# Mutational analysis of a minibinder against ribosomal protein uS5

The target was uS5, a protein of the small ribosomal subunit, from Bacteria candidate phyla. Its site comprised strands, an adjacent helix and nearby loops.

Target sequence, possibly a single domain: MIGKDKKRGFKGAPKREQPEFEQNIVEISRVTRVMAGGKRLSFRACVVIGDRKGRVGLGVAKAKDVPMAVQKAVKQAEKSLIKVGLREGTITHEVKAKFGSARILLKPAPVGTGIISGGAVRIVLELAGIENIVSKIFGTNNKINNIKATLQALSSLKKSRFSKKDLKKEEKPVAKEKKEEK

Starting binder, 63 residues with three helices: HHMSSAERMKELYPFLRKSKKAKRQLLRLMKKMLKEMKRDGDDPEDIRKLREFYEAFKRLFNQ

This is the structural model for those sequences.
């Protein structure tokens, strides 16, 4: 069983099969640190990591130089991995989440749809290993908040034993949208 | 622990070596930031430090 000690990701390190995480450096920003002697420059890095097999995580960290900020962000992401319940390359059911002003809707999609997603949300879905999904972003364009909302939605997925029936039921009423009032 | 730029780069290298996308992203983001810092009149010492790291990182992935 491949995933016995991998639920926490990084803690599966004793095995030589520790998964290699792909990373995506979403954003690097300058941040001003105020001190008694004036302002000092720092950097903030936002990184998403994933194994394309259901594990994905976000790290946001600050440091005095760019490589340190990225390194810290990667380590933080490894500590915050979630595991996404995937079924046939998609999620099991429709989910919503919000973080701040970011609001995300994720819908399962049949094989061949691909990832229909905007910007930063797409990064999370790709690294999680999702092959087919439809997402909609509401509210803000803030990349970090959209990623956080997406992770919250993915982590709230139920590993339902009835996923097959529920998936068909939800998609059939919505899949009849192929009536598609374009 | 105090890590040099070369040591920090080695810690990043395993992750970035297997992702040409992440390597390209970091190079692009650093290059963009250097241009913005020069335009905005940032401290020349801060610009120099970032440029030195940028050039070292770029050389690592051109070998």

On the target, the strands contributed E22 through R30, L41 and F43. The helix contributed V66, P67, M68, V70, Q71 and V74, and the loops E20, F21 and D65. All structures and effects described here were predicted by a model, and none was checked by experiment.

## 1. L to K at position 50

Mutating L to K at position 50 gave a predicted loss relative to the starting design, which was retained. The leucine, in helix 3, had rested against target V66. Lysine instead contacted target F43, hydrogen-bonded to the K64 backbone and formed a salt bridge with D65. Elsewhere, binder Y13 and L26 gained contacts while L12 and A22 lost some. The new polar interactions may not have repaid the cost of placing a charge at a hydrophobic spot.

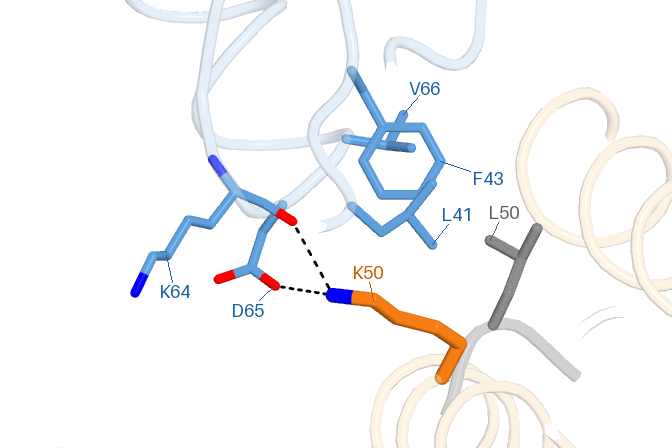
L to K at position 50, with the old side chain in gray, the new one in orange and target L41, F43, K64, D65 and V66 in blue. Each close-up shows one of several predicted models, with close polar atoms joined by dashes; the discussion ignores those that don't recur across predictions.

## 2. Positions 12, 18 and 46

A variant combining L to E at position 12, K to P at position 18 and D to Y at position 46 scored far below the starting design. Binder L12 had covered target P67, V70 and Q71, while binder K18 and D46 had met target E20 and L41, respectively. The variant could not be placed reliably on the target. Burying a glutamate or constraining the loop with proline could have contributed, but no single mutation could be blamed.

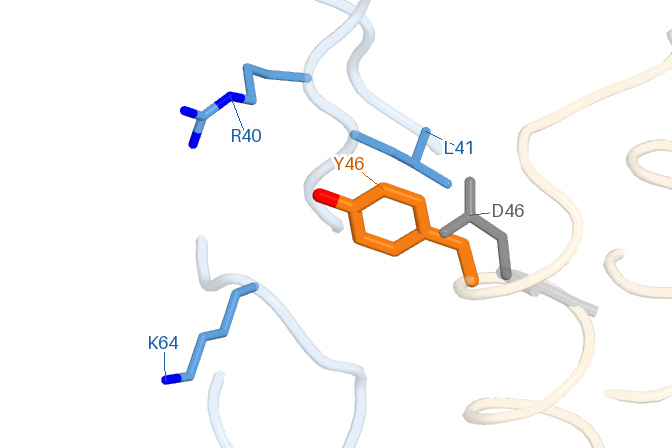
D to Y at position 46, shown with target R40, L41 and K64.

## 3. M to L at position 33

M to L at position 33 was predicted to be advantageous and was carried forward. From helix 2, methionine had contacted target I28, S29, R30 and F43, and leucine kept all but S29. Being less flexible, leucine may have filled the hydrophobic space by target I28 and F43 at a lower entropic cost.

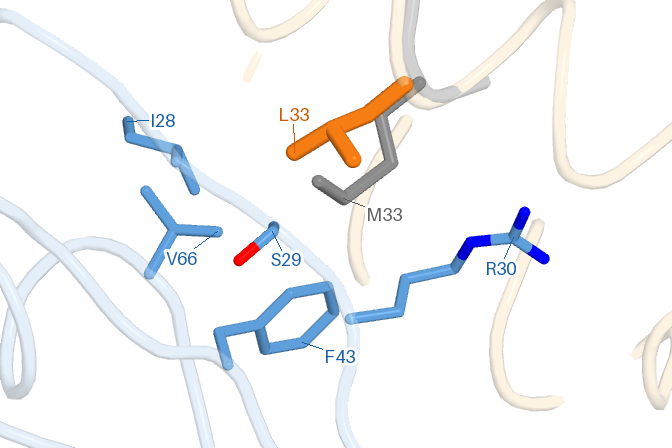
M to L at position 33, shown with target I28, S29, R30, F43 and V66.

## 4. F to Y at position 53

F to Y at position 53 produced a predicted gain and was kept. The phenylalanine in helix 3 had lain against target P67. Tyrosine preserved that contact and also reached target D65, donating a hydrogen bond. Binder M9 gained contact with target P67, while binder L33 lost target R30. The added hydroxyl probably suited a spot where an acidic group bordered a nonpolar surface.

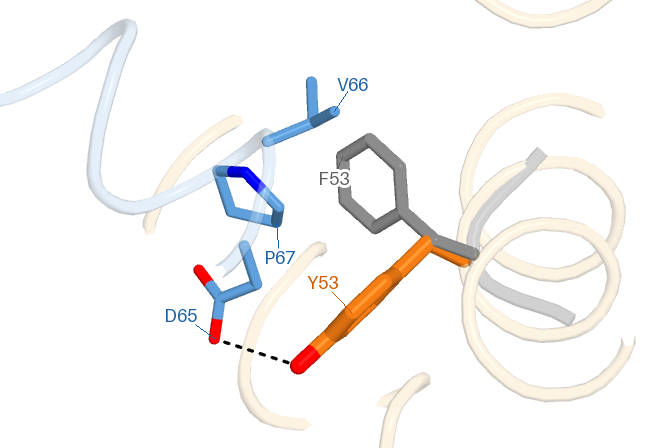
F to Y at position 53, shown with target D65, V66 and P67.

## 5. L to F at position 16

With L to F at position 16, the variant scored below the best design so far and was set aside. Leucine in helix 1 had only grazed target Q23, I25 and V70, whereas phenylalanine pressed against them. Binder L33 also regained target S29. These fuller contacts did not explain the loss.

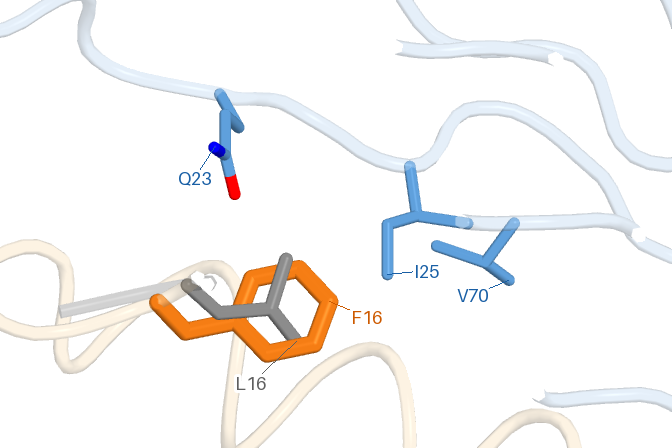
L to F at position 16, shown with target Q23, I25 and V70.

## 6. Positions 16, 29 and 46

Together, L to F at position 16, L to F at position 29 and D to L at position 46 gave a predicted gain, and all three were adopted. Binder F16 again met target Q23, I25 and V70. In helix 2, the ring at position 29 extended leucine's contact with target I25 and I28 to V26 and E27. In helix 3, leucine replaced a carboxylate beside the hydrophobic target L41. Binder L33 and M37 gained contacts, while L12 and M30 lost some.

Since F16 alone had been unfavorable, the benefit presumably came from broader strand coverage, a better match to target L41, or interplay among the mutations.

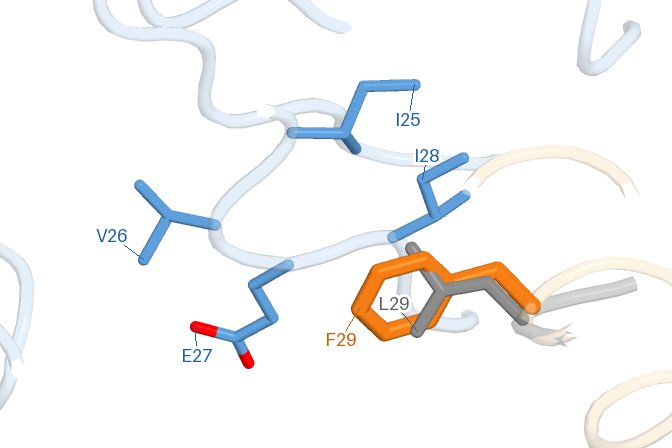
L to F at position 29, shown with target I25, V26, E27 and I28.

## 7. R to Q at position 48

R to Q at position 48 was predicted to be tolerated, with no clear change, and arginine was retained. Neither side chain at this helix 3 position held a lasting contact with the target, which probably explained why removing the charge mattered little.

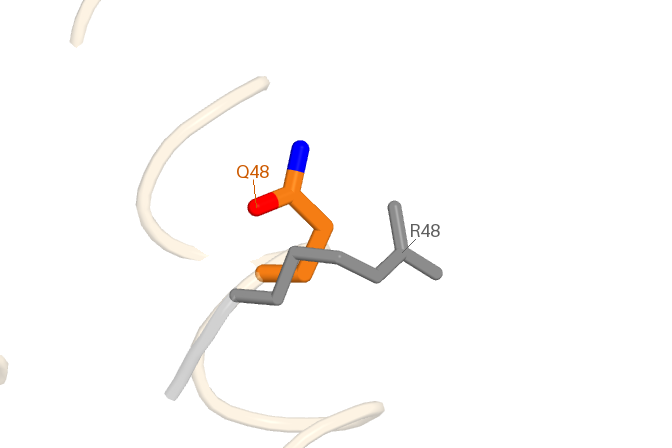
R to Q at position 48, with no target residue near enough to be drawn.

## 8. E to S at position 11

The variant with E to S at position 11 scored about level with the best design so far and was not adopted. This helix 1 glutamate had touched target Q71 in the starting design but no longer did so consistently. Serine made no persistent contact either, so there was apparently little to lose.

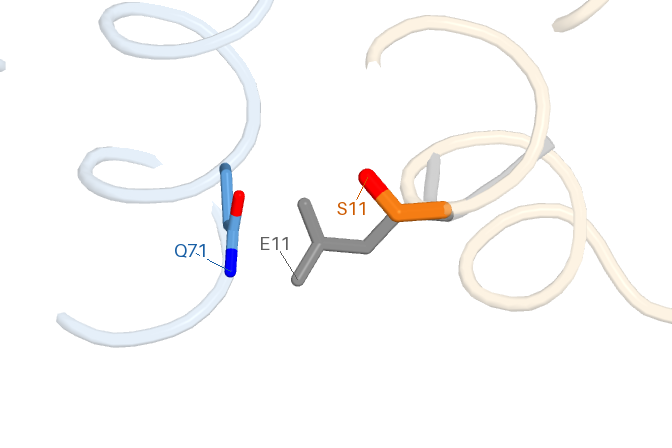
E to S at position 11, shown with target Q71.

## 9. Q to L at position 25

Q to L at position 25 was predicted to be damaging, and glutamine stayed. From helix 2, it had lain along target N24 and I25, hydrogen-bonding to N24 and the I25 backbone. The leucine side chain could form neither bond and only brushed those residues. Binder F15 and A22 also lost contacts, although M30 gained contact with target V66. This stretch of strand appeared to need a polar partner.

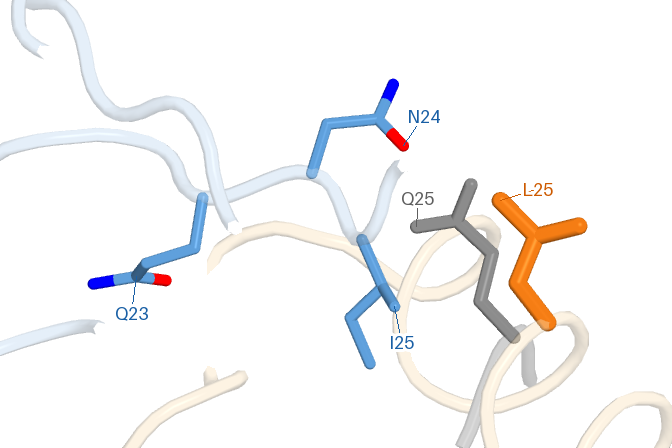
Q to L at position 25, shown with target Q23, N24 and I25.

## 10. K to Y at position 49

K to Y at position 49 caused a large predicted loss and was discarded. Both side chains, in helix 3, made only marginal contact with target D65. Elsewhere, binder M9 lost target P67, and binder F16 and S19 lost their interactions with target Q23, while binder M30 gained target V66 and P67. The ring may have shifted the binder, or lysine's charge may have helped near target D65; the local contacts did not account for so large an effect.

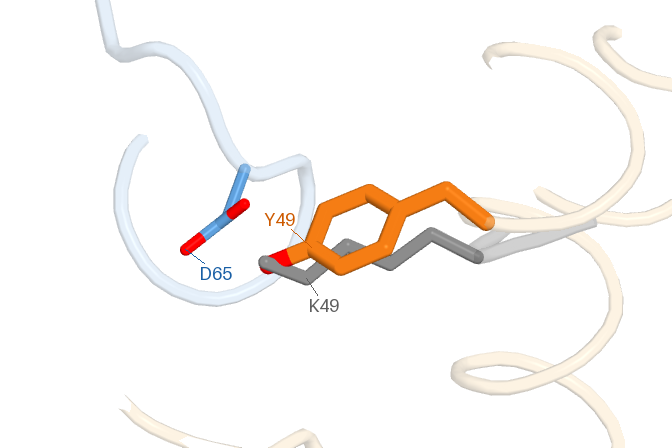
K to Y at position 49, shown with target D65.

## 11. K to N at position 18

Mutating K to N at position 18 yielded a variant that scored above the best design so far and replaced it. In the loop after helix 1, lysine had leaned on target E20. Asparagine instead hydrogen-bonded to the backbone of target P19 and F21. Binder R8 and M30 also gained contact with target P67 and V66, respectively. The short amide probably helped fasten the binder's loop to the target's main chain.

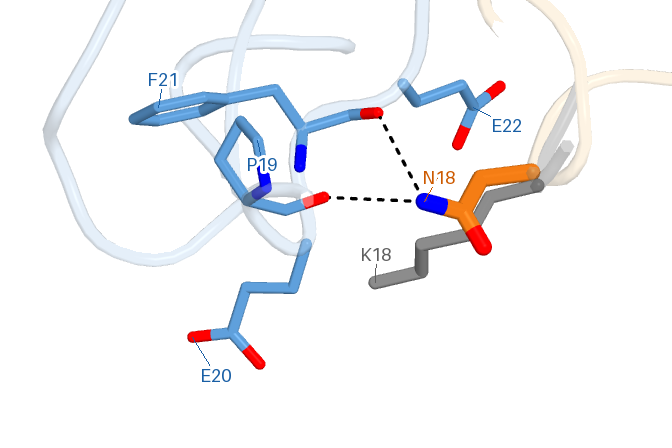
K to N at position 18, shown with target P19, E20, F21 and E22.

## 12. E to I at position 11

E to I at position 11 led to a predicted loss, so glutamate remained. Where glutamate had lacked a stable contact, isoleucine merely skimmed target Q71. Because serine had been tolerated, loss of charge was an unlikely cause. A bulky hydrophobic group left mostly unburied was a more plausible one.

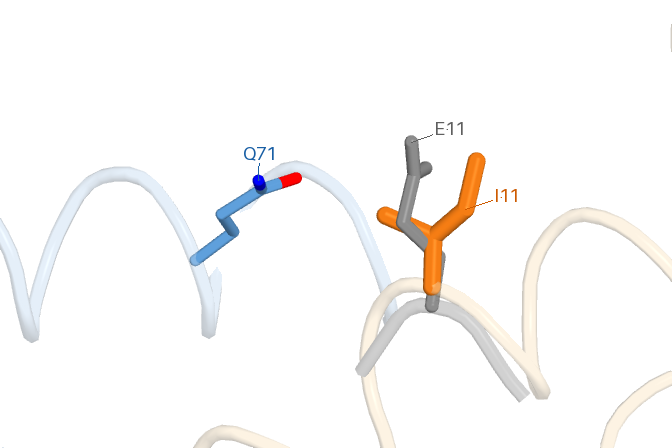
E to I at position 11, shown with target Q71.

## 13. R to Q at position 8

R to Q at position 8 was predicted to be damaging and was not kept. The helix 1 arginine had formed a salt bridge with target D65 and rested on P67, whereas glutamine scarcely reached either. Binder N18 also lost its hydrogen bond to target F21. Both length and positive charge seemed useful here, unlike at position 48, where the same mutation had been neutral.

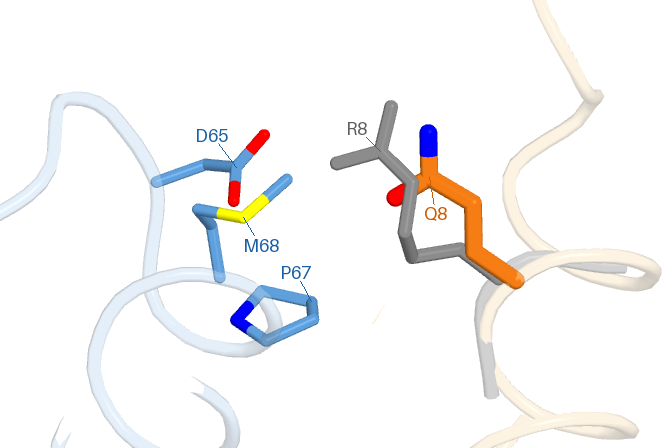
R to Q at position 8, shown with target D65, P67 and M68.

## 14. L to D at position 46

L to D at position 46, a return to the starting residue, scored below the best design so far, and leucine was retained. Both residues contacted target L41, but with aspartate, binder F16, N18 and L33 lost interactions with target Q23, F21 and R30, respectively. This variant isolated one mutation from variant 6 and supported a contribution from leucine, probably as the better chemical match for a nonpolar neighbor.

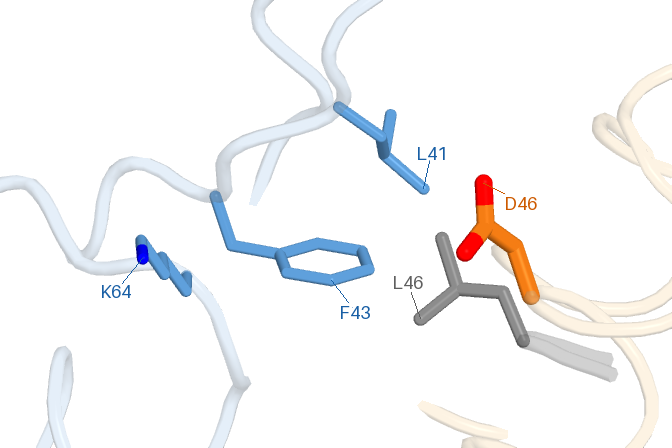
L to D at position 46, shown with target L41, F43 and K64.

## 15. F to L at position 15

F to L at position 15 brought a predicted gain and was carried forward. Phenylalanine in helix 1 had contacted target Q71, V74 and K75. Of these, leucine kept only V74, and the backbone hydrogen bond to target Q23 persisted. The smaller side chain may have fitted more easily against the target helix, although the contacts alone did not explain the gain.

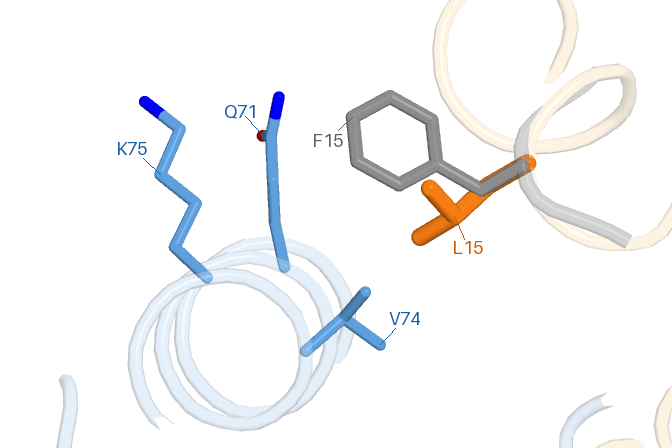
F to L at position 15, shown with target Q71, V74 and K75.

## 16. Positions 11, 29 and 53

Combining E to V at position 11, F to H at position 29 and Y to H at position 53 gave a predicted loss, and none was adopted. Valine hardly reached target Q71. Binder H29 gained a hydrogen bond to the target I25 backbone but lost contact with target V26. Binder H53 stayed against target D65 and P67 without tyrosine's hydrogen bond. Binder L12 and L15 gained contacts on the target helix. Either smaller ring, or an exposed valine resembling the earlier isoleucine, could have been responsible.

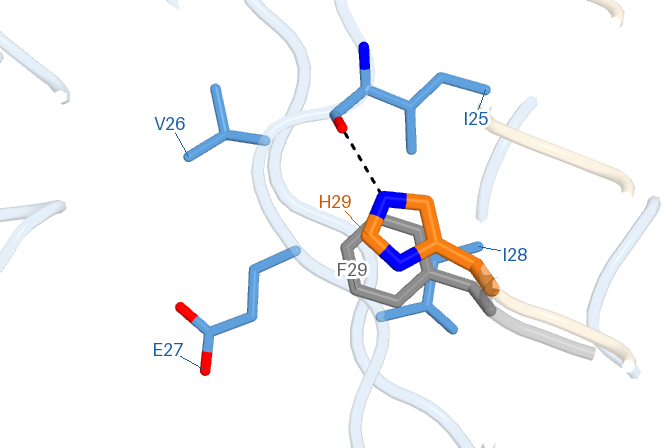
F to H at position 29, shown with target I25, V26, E27 and I28.

## 17. Q to V at position 25

The variant carrying Q to V at position 25 scored far below the best design so far and was dropped. Valine still touched target I25, but the hydrogen bonds to target N24 and the I25 backbone disappeared. As with leucine, their absence was the likely cause, perhaps compounded by valine's low helix propensity.

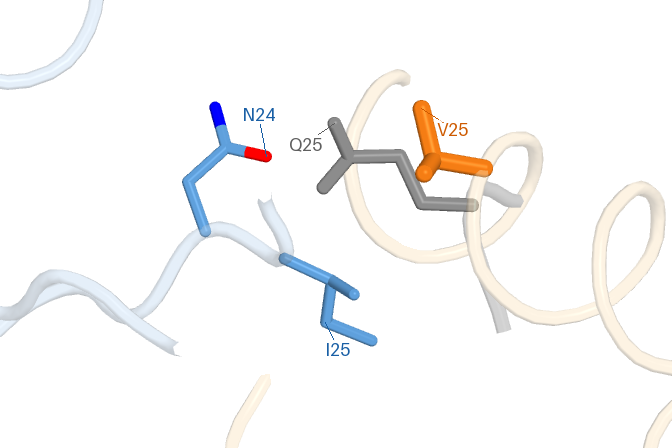
Q to V at position 25, shown with target N24 and I25.

## 18. A to N at position 22

A to N at position 22 was predicted to be severely damaging, and alanine was kept. In helix 2, alanine had sat against target Q23. Asparagine formed hydrogen bonds to the target Q23 backbone and N24. However, binder S19 and Q25 lost their own bonds to those partners, and Q25 no longer lay against target I25. The larger residue appeared to compete with an existing polar network.

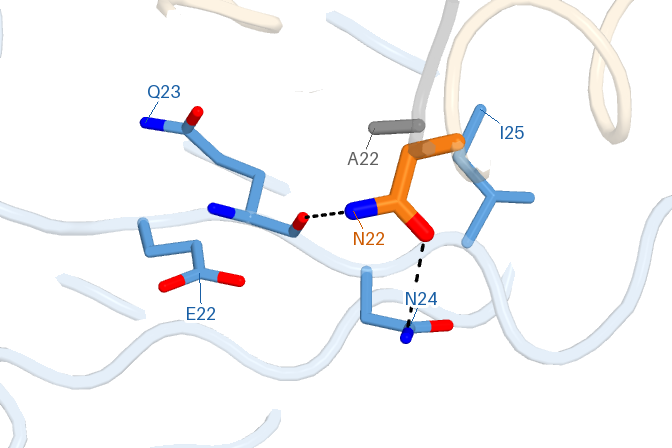
A to N at position 22, shown with target E22, Q23, N24 and I25.

## The resulting design and the target's preferences

Variant 15 was the best design overall, scoring far above the start with a confidently predicted interface. Its mutated residues were L15, F16, N18, F29, L33, L46 and Y53.

Final sequence: HHMSSAERMKELYPLFRNSKKAKRQLLRFMKKLLKEMKRDGDDPELIRKLREYYEAFKRLFNQ

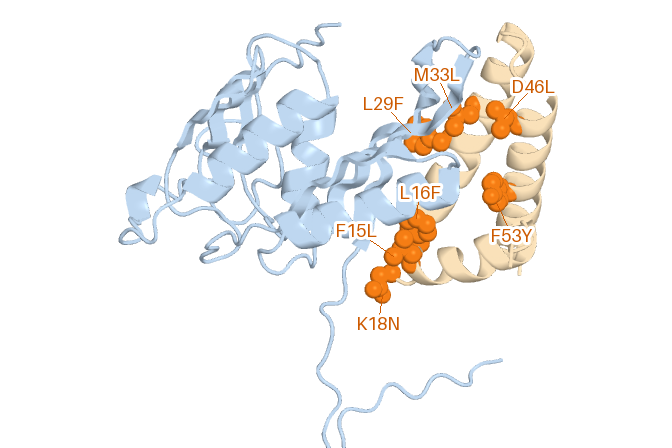
The final complex, with the target in pale blue, the binder in pale orange and side chains that differ from the start as orange spheres.

The predictions favored hydrophobic side chains of suitable size, with leucines at binder positions 15, 33 and 46 facing target V74, the I28 and F43 patch, and L41, respectively. Binder F16 and F29 both met target I25, although neither was shown to help alone.

Around this surface, they favored specific polar partners: binder N18 and Q25 for the target's backbone and N24, and binder R8 and Y53 for target D65 and P67. Binder E36, D40 and D42 formed modelled salt bridges with target R30 but were never varied.

The predictions also favored keeping binder A22 small, L50 nonpolar and K49 as lysine over tyrosine. They argued against hydrophobic residues at positions 11 and 25, a carboxylate at position 46, and new hydrogen bonds made at the expense of established contacts.